User: The target is a bacterial HTH HARE-type domain-containing protein: MYAKTEAAYLILKDYKKPLHVREIIRIALANGMFETKGKTPELSLSASIYSENKLRTQKGESLRFCRIGKETWGLIEWGLEPIKPKVSKWVRRG
The starting antibody Fv is: VH: EVQLQESGPSLVKPSQTLSLTCSVTGDSSIFIAWSWIRKFPGNKLEYMGYIGYRDYTKYHPSLKSRISITRDTSKNQHYLQLSSVTTEDTATYYCANILLDYWGEGTLVTVSA VL: DIVLTQSPATLSVTPGDSVSLSCRASQSISDDLHWYQQKSHESPRLLIKYASTRVSGIPSRFSGSGSGTDFTLSINSVETEDFGMYFCQQDKSSPWTFGGGTKLEIK
Where do they meet?

Expert: Mainly on two target helices. The heavy chain (HC) covers Leu10, Asp14, Tyr15, Ile27, Ala30 and Asn31, while the light chain (LC) forms salt bridges with Arg22, Glu23 and Arg26. Numbering is sequential along each chain, and residues without HC or LC are the target's. Every structure and outcome here is computed, not measured.

User: HC Phe31, in CDR-H1, rests against Leu10, Asp14 and Met33, and its backbone hydrogen-bonds to Asp14 and Asn31. What does HC F31H do to predicted affinity?

Expert: It falls sharply, and no reliable pose emerges. The polar imidazole may sit poorly beside Leu10 and Met33.

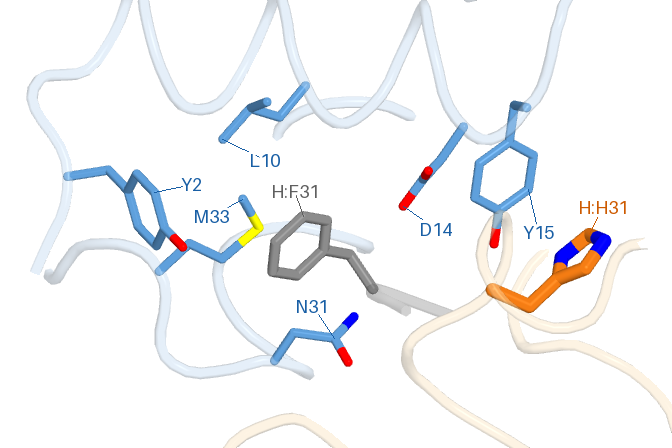
HC F31H overlaid on the earlier pose near Leu10, Asp14 and Met33, with the old side chain gray, the new orange and target residues blue. The close-ups each come from a single predicted structure, whose polar contacts are dashed; the text follows the consensus of the predictions, so the two can differ.

User: HC Tyr50, in CDR-H2, lies against Ala30. True or false: HC Y50F strengthens binding.

Expert: False; predicted binding gets much weaker, with no trustworthy pose. Only a hydroxyl is lost, and the contacts don't explain why that matters.

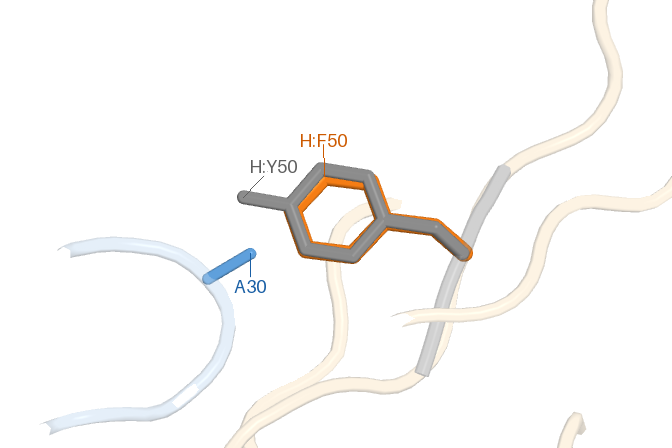
HC Y50F beside Ala30, overlaid on the earlier pose.

User: HC Leu99, in CDR-H3, nestles among Tyr15, Glu23 and Ile27. Is HC L99Y an upgrade?

Expert: No, a large predicted downgrade, and the placement becomes uncertain. The ring is probably too bulky for this space between the helices.

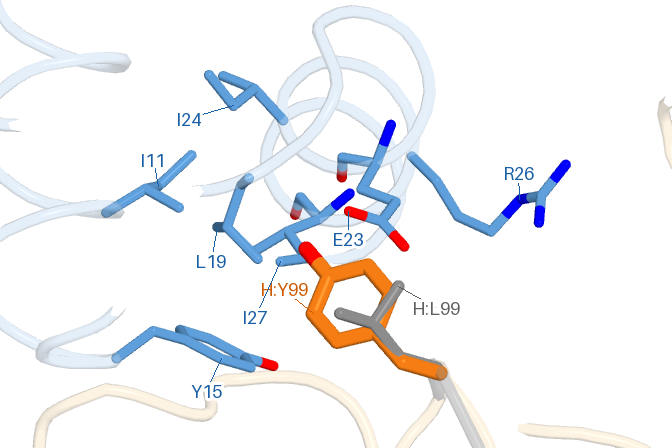
HC L99Y among Tyr15, Glu23 and Ile27, overlaid on the earlier pose.

User: HC Ile30's backbone bonds to Asp14, and LC Tyr50, in CDR-L2, covers His20, Arg22 and Glu23. Would HC I30P/F31M/Y50L with LC Y50P bind weaker than the running best, or stronger?

Expert: Much weaker, most likely; no dependable pose is predicted. Proline cannot donate a backbone hydrogen bond, and three aromatic rings vanish, but no single change can be blamed.

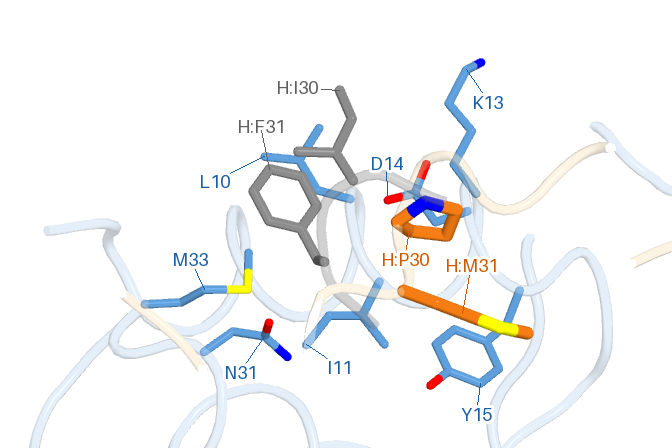
HC I30P/F31M near Leu10, Asp14 and Met33, overlaid on the earlier pose.

User: Might HC L99R, replacing the leucine beside Tyr15, Glu23 and Ile27, be expected to bind more poorly?

Expert: Yes, far poorer binding is expected, without a settled pose. Arginine could in principle pair with Glu23, but burying its charge against Ile27 probably costs more.

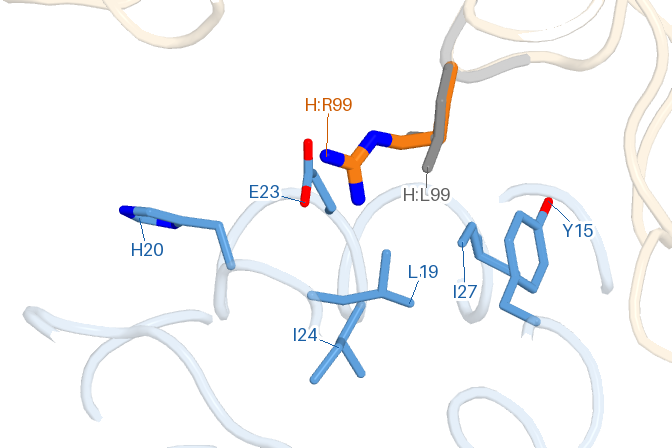
HC L99R near Tyr15, Glu23 and Ile27, overlaid on the earlier pose.

User: Say whether HC L99D, at that same spot, raises binding.

Expert: It doesn't; it lowers predicted binding greatly and leaves the pose unresolved. Aspartate would lose hydrophobic contact and could repel Glu23. Together, these replacements suggest the spot needs a modest, nonpolar side chain.

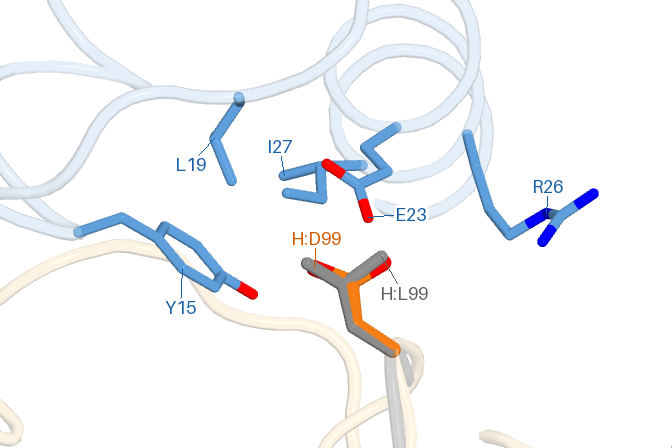
HC L99D near Tyr15, Glu23 and Ile27, overlaid on the earlier pose.

User: HC Tyr53, in CDR-H2, leans on Asn31 and makes a backbone hydrogen bond with it. Framework LC Lys49 pairs with Glu23. How does predicted affinity respond to HC Y50H/Y53V with LC K49T/Y50N?

Expert: It drops steeply, with no credible pose. Losing the salt bridge and the tyrosines facing Ala30 and Arg22 could each contribute.

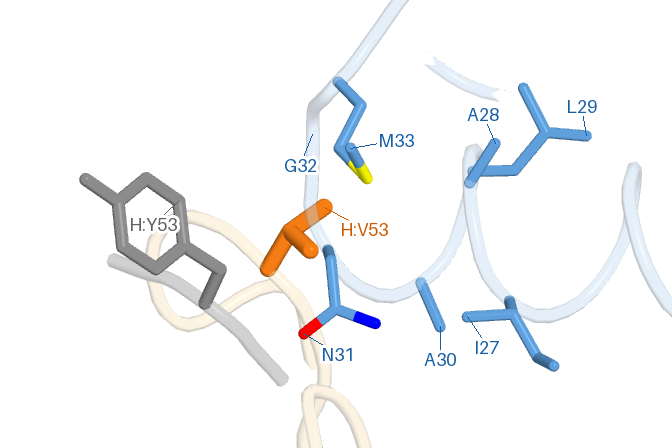
HC Y53V near Ala30, Asn31 and Gly32, overlaid on the earlier pose.

User: HC Ser29, in CDR-H1, hydrogen-bonds to Asp14. True or false: HC S29I strengthens binding.

Expert: False; predicted binding is essentially unchanged. Isoleucine rests against Asp14 instead, perhaps offsetting the lost bond. The starting design remains the running best.

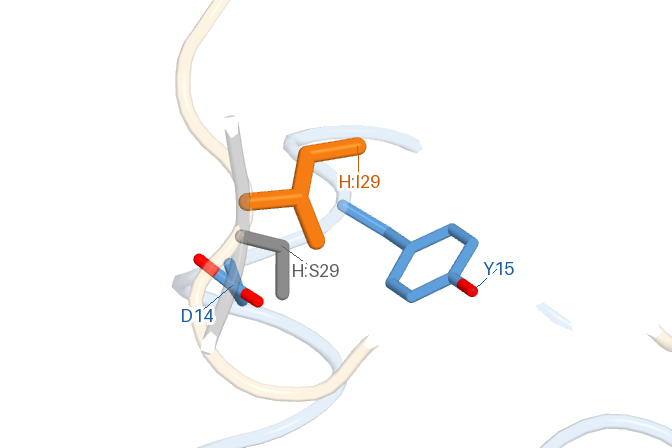
HC S29I beside Asp14 and Tyr15.

User: Is HC Y53I, replacing the tyrosine on Asn31, an upgrade?

Expert: Yes, a predicted upgrade, and it becomes the running best. Isoleucine keeps both the packing and the backbone bond with Asn31. The ring seems dispensable, though these unchanged contacts don't explain the gain.

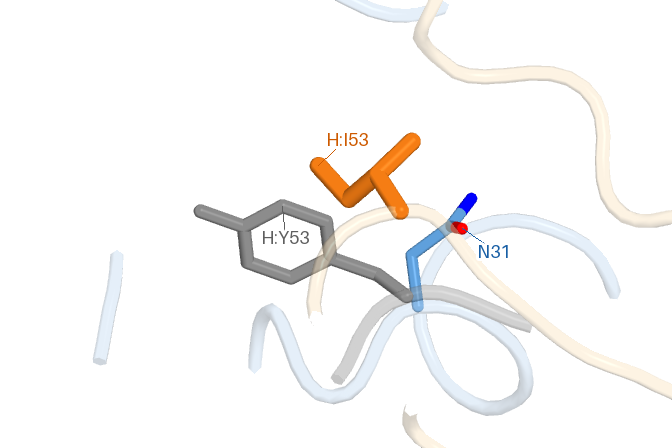
HC Y53I beside Asn31.

User: HC Ile98, in CDR-H3, touches Arg26 and Ala30, and LC Asp91, in CDR-L3, salt-bridges Arg26. Would HC S29D/F31L/I98Y with LC D91S bind weaker or stronger?

Expert: Far weaker, by prediction, and no firm pose results. Arg26 loses its charge partner and a new acid lands near Asp14; either could hurt, but neither is isolated.

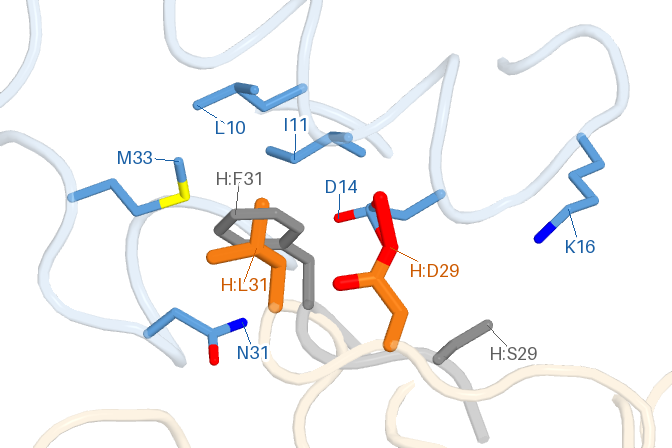
HC S29D/F31L near Leu10, Asp14 and Met33.

User: In the running best, HC Ile32 grazes Asp14, Ile27 and Asn31, HC Tyr56 lies on Asn31 and Gly32, HC Asp101 hydrogen-bonds to Tyr15, and LC Tyr50 covers Arg22 and Glu23. Might HC I32V/Y56R/D101N with LC Y50L bind more poorly?

Expert: Yes, much poorer binding is expected, with the pose in doubt. Leucine may cover those long, charged side chains less well than a flat ring, though the other changes confound this.

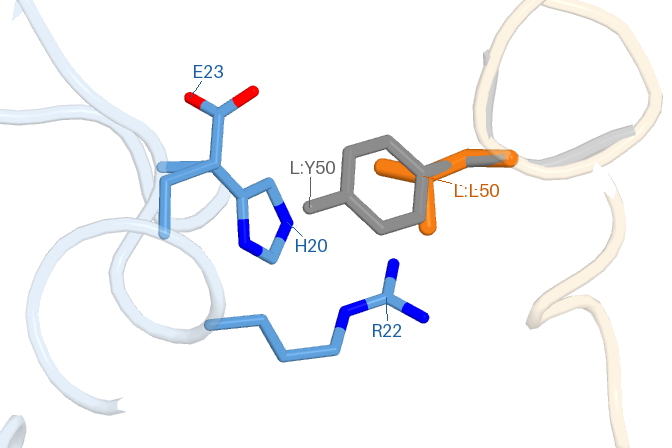
LC Y50L near His20, Arg22 and Glu23, overlaid on the earlier pose.

User: Say whether HC D101E alone, lengthening the CDR-H3 acid bonded to Tyr15, raises binding.

Expert: It doesn't; it lowers predicted binding. Glutamate gives up Tyr15 for a salt bridge with Lys17 and comes close to Glu23. In this setting, repulsion and the lost bond may outweigh the new pairing.

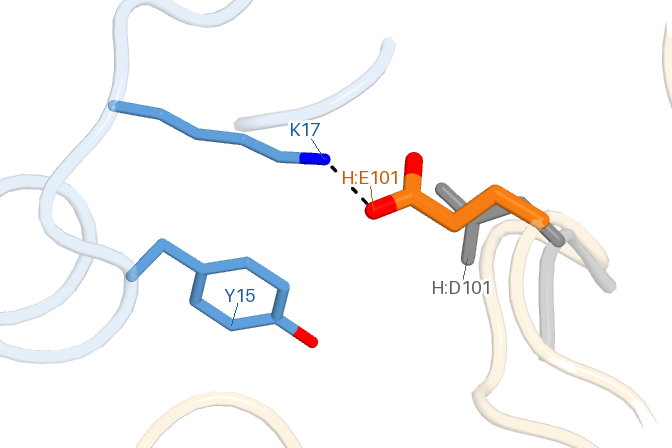
HC D101E beside Tyr15 and Lys17.

User: In CDR-H2, HC Gly52 brushes Ala30 and Asn31, while HC Arg54 lies against Tyr2 and hydrogen-bonds to it. What happens to predicted affinity with HC F31N/Y50L/G52P/R54E?

Expert: It falls, and the pose shifts. HC Asn31 retains only a backbone bond to the target's Asn31, and the other new residues make no lasting contact. HC Ile53 loses its backbone bond and HC Tyr56 its packing, suggesting that CDR-H2 has slipped.

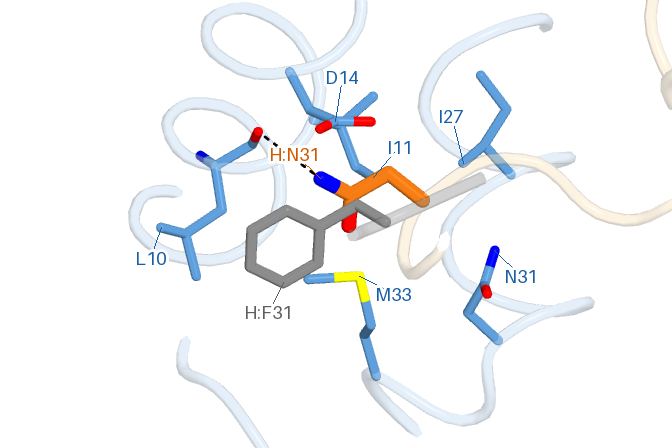
HC F31N near Leu10, Asp14 and Asn31.

User: HC Asn97, in CDR-H3, only skims Tyr15, and HC Ser29 bonds to Asp14's backbone. True or false: HC S29T/Y56P/N97L with LC Y50R strengthens binding.

Expert: False; predicted binding is far weaker, with no convincing pose. The new arginine could repel Arg22, or proline could distort CDR-H2.

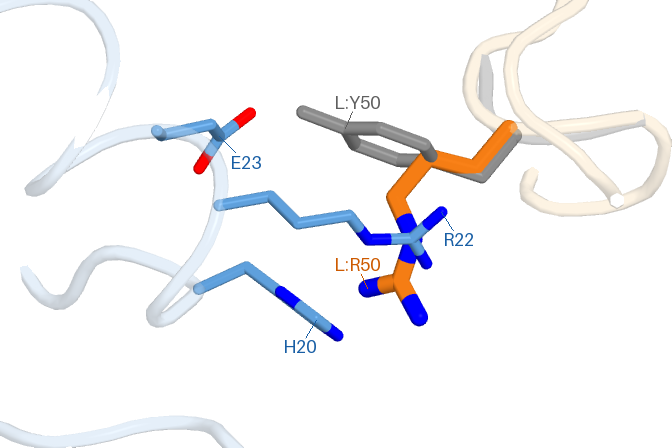
LC Y50R near His20, Arg22 and Glu23, overlaid on the earlier pose.

User: HC Ala33, in CDR-H1, makes glancing contact with Ala30 and Asn31. Is HC A33S an upgrade?

Expert: No, a predicted downgrade. Serine gains a hydrogen bond to Asn31, while HC Ile98 trades its packing on Arg26 for a backbone bond. The added bonds may not repay the lost packing and the cost of shedding water.

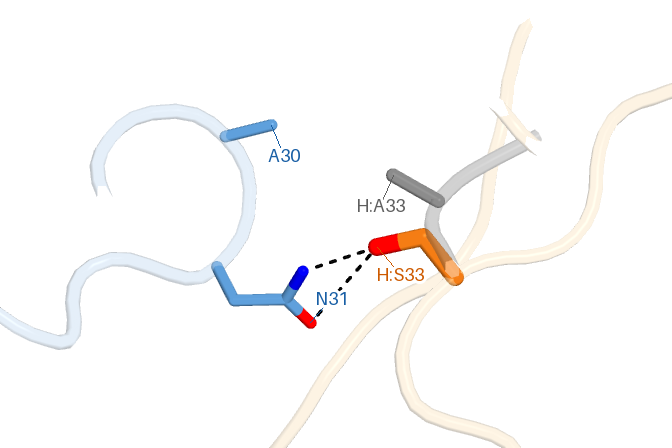
HC A33S beside Ala30 and Asn31.

User: Would HC F31T, replacing the ring against Leu10, Asp14 and Met33, bind weaker or stronger?

Expert: Probably neither; the predictions are roughly equal, so the running best stays. Threonine touches Ile11 and Asp14 and hydrogen-bonds to the latter. Unlike histidine, it may have the right shape to replace the ring's contacts with its own.

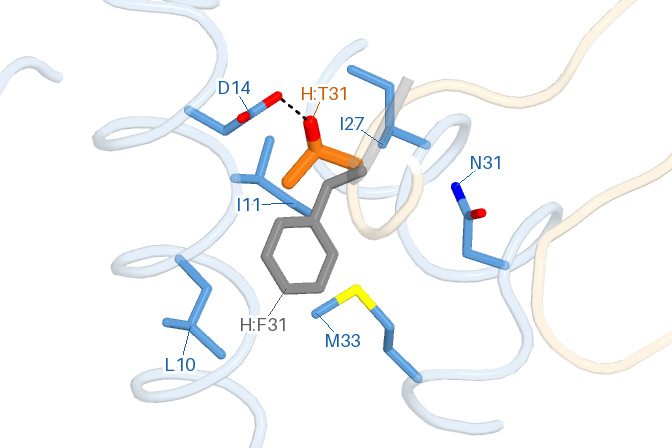
HC F31T near Leu10, Ile11 and Asp14.

User: Might HC I53Y/R54N/Y56R/D101E, altering the residues on Asn31, Tyr2, Gly32 and Tyr15, be expected to bind more poorly?

Expert: No; it is predicted to bind better and becomes the running best. HC Tyr53 keeps the Asn31 contacts, HC Asn54 lets go of Tyr2, and HC Arg56 lies along Asn31 and Gly32. HC Glu101 now bonds to Tyr15, which it failed to do alone. Context seems to matter, and no single change earns the credit.

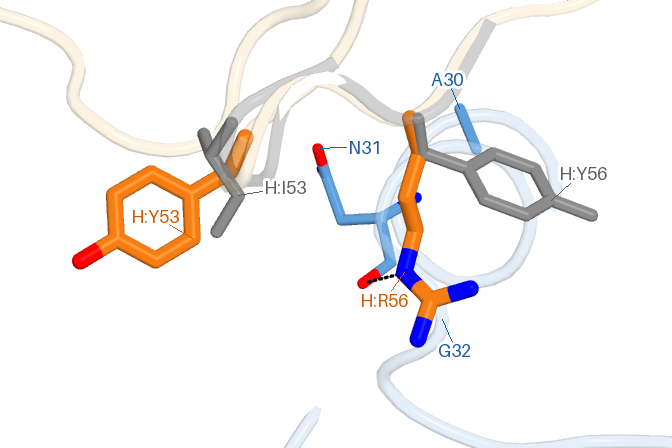
HC I53Y/Y56R near Ala30, Asn31 and Gly32, with the old binder overlaid on the new pose.

User: Which design is best overall?

Expert: That one, which differs from the start by HC R54N/Y56R/D101E, since HC Tyr53 is restored. Its predicted binding is far better than the start's, though the modelled interface is only moderately confident.
Its sequence is: VH: EVQLQESGPSLVKPSQTLSLTCSVTGDSSIFIAWSWIRKFPGNKLEYMGYIGYNDRTKYHPSLKSRISITRDTSKNQHYLQLSSVTTEDTATYYCANILLEYWGEGTLVTVSA VL: DIVLTQSPATLSVTPGDSVSLSCRASQSISDDLHWYQQKSHESPRLLIKYASTRVSGIPSRFSGSGSGTDFTLSINSVETEDFGMYFCQQDKSSPWTFGGGTKLEIK

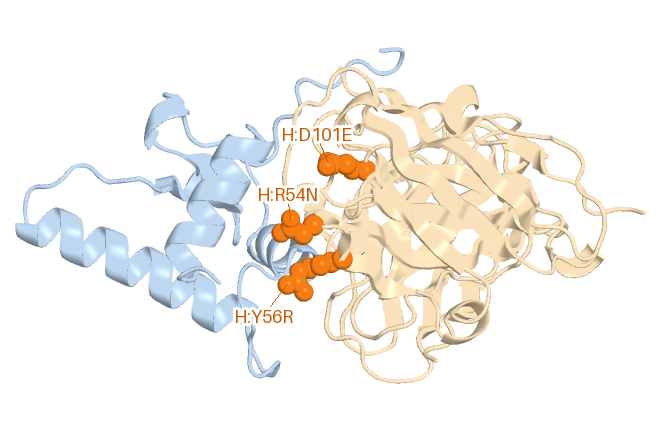
The whole final complex, target pale blue and binder pale orange, with side chains that differ from the start as orange spheres.

User: What does this target want from a binder?

Expert: The predictions favor leucine at HC 99, between Tyr15 and Ile27, and tyrosine at HC 50, against Ala30. HC 31 takes phenylalanine or threonine beside Asp14, and HC 53 takes tyrosine or isoleucine with a backbone bond to Asn31. The best design adds arginine at HC 56, asparagine at HC 54 and a glutamate at HC 101 that reaches Tyr15, a set supported only in combination.

It also retains complementary charges: LC Asp31 and LC Asp32 for Arg22, LC Asp91 for Arg26 and LC Lys49 for Glu23, with LC Tyr50 and LC Trp96 adding aromatic cover. None of these was changed alone, so their individual worth is uncertain.

The predictions disfavor charge or a bulky ring at HC 99, histidine at HC 31, phenylalanine at HC 50, serine at HC 33, and glutamate at HC 101 on its own.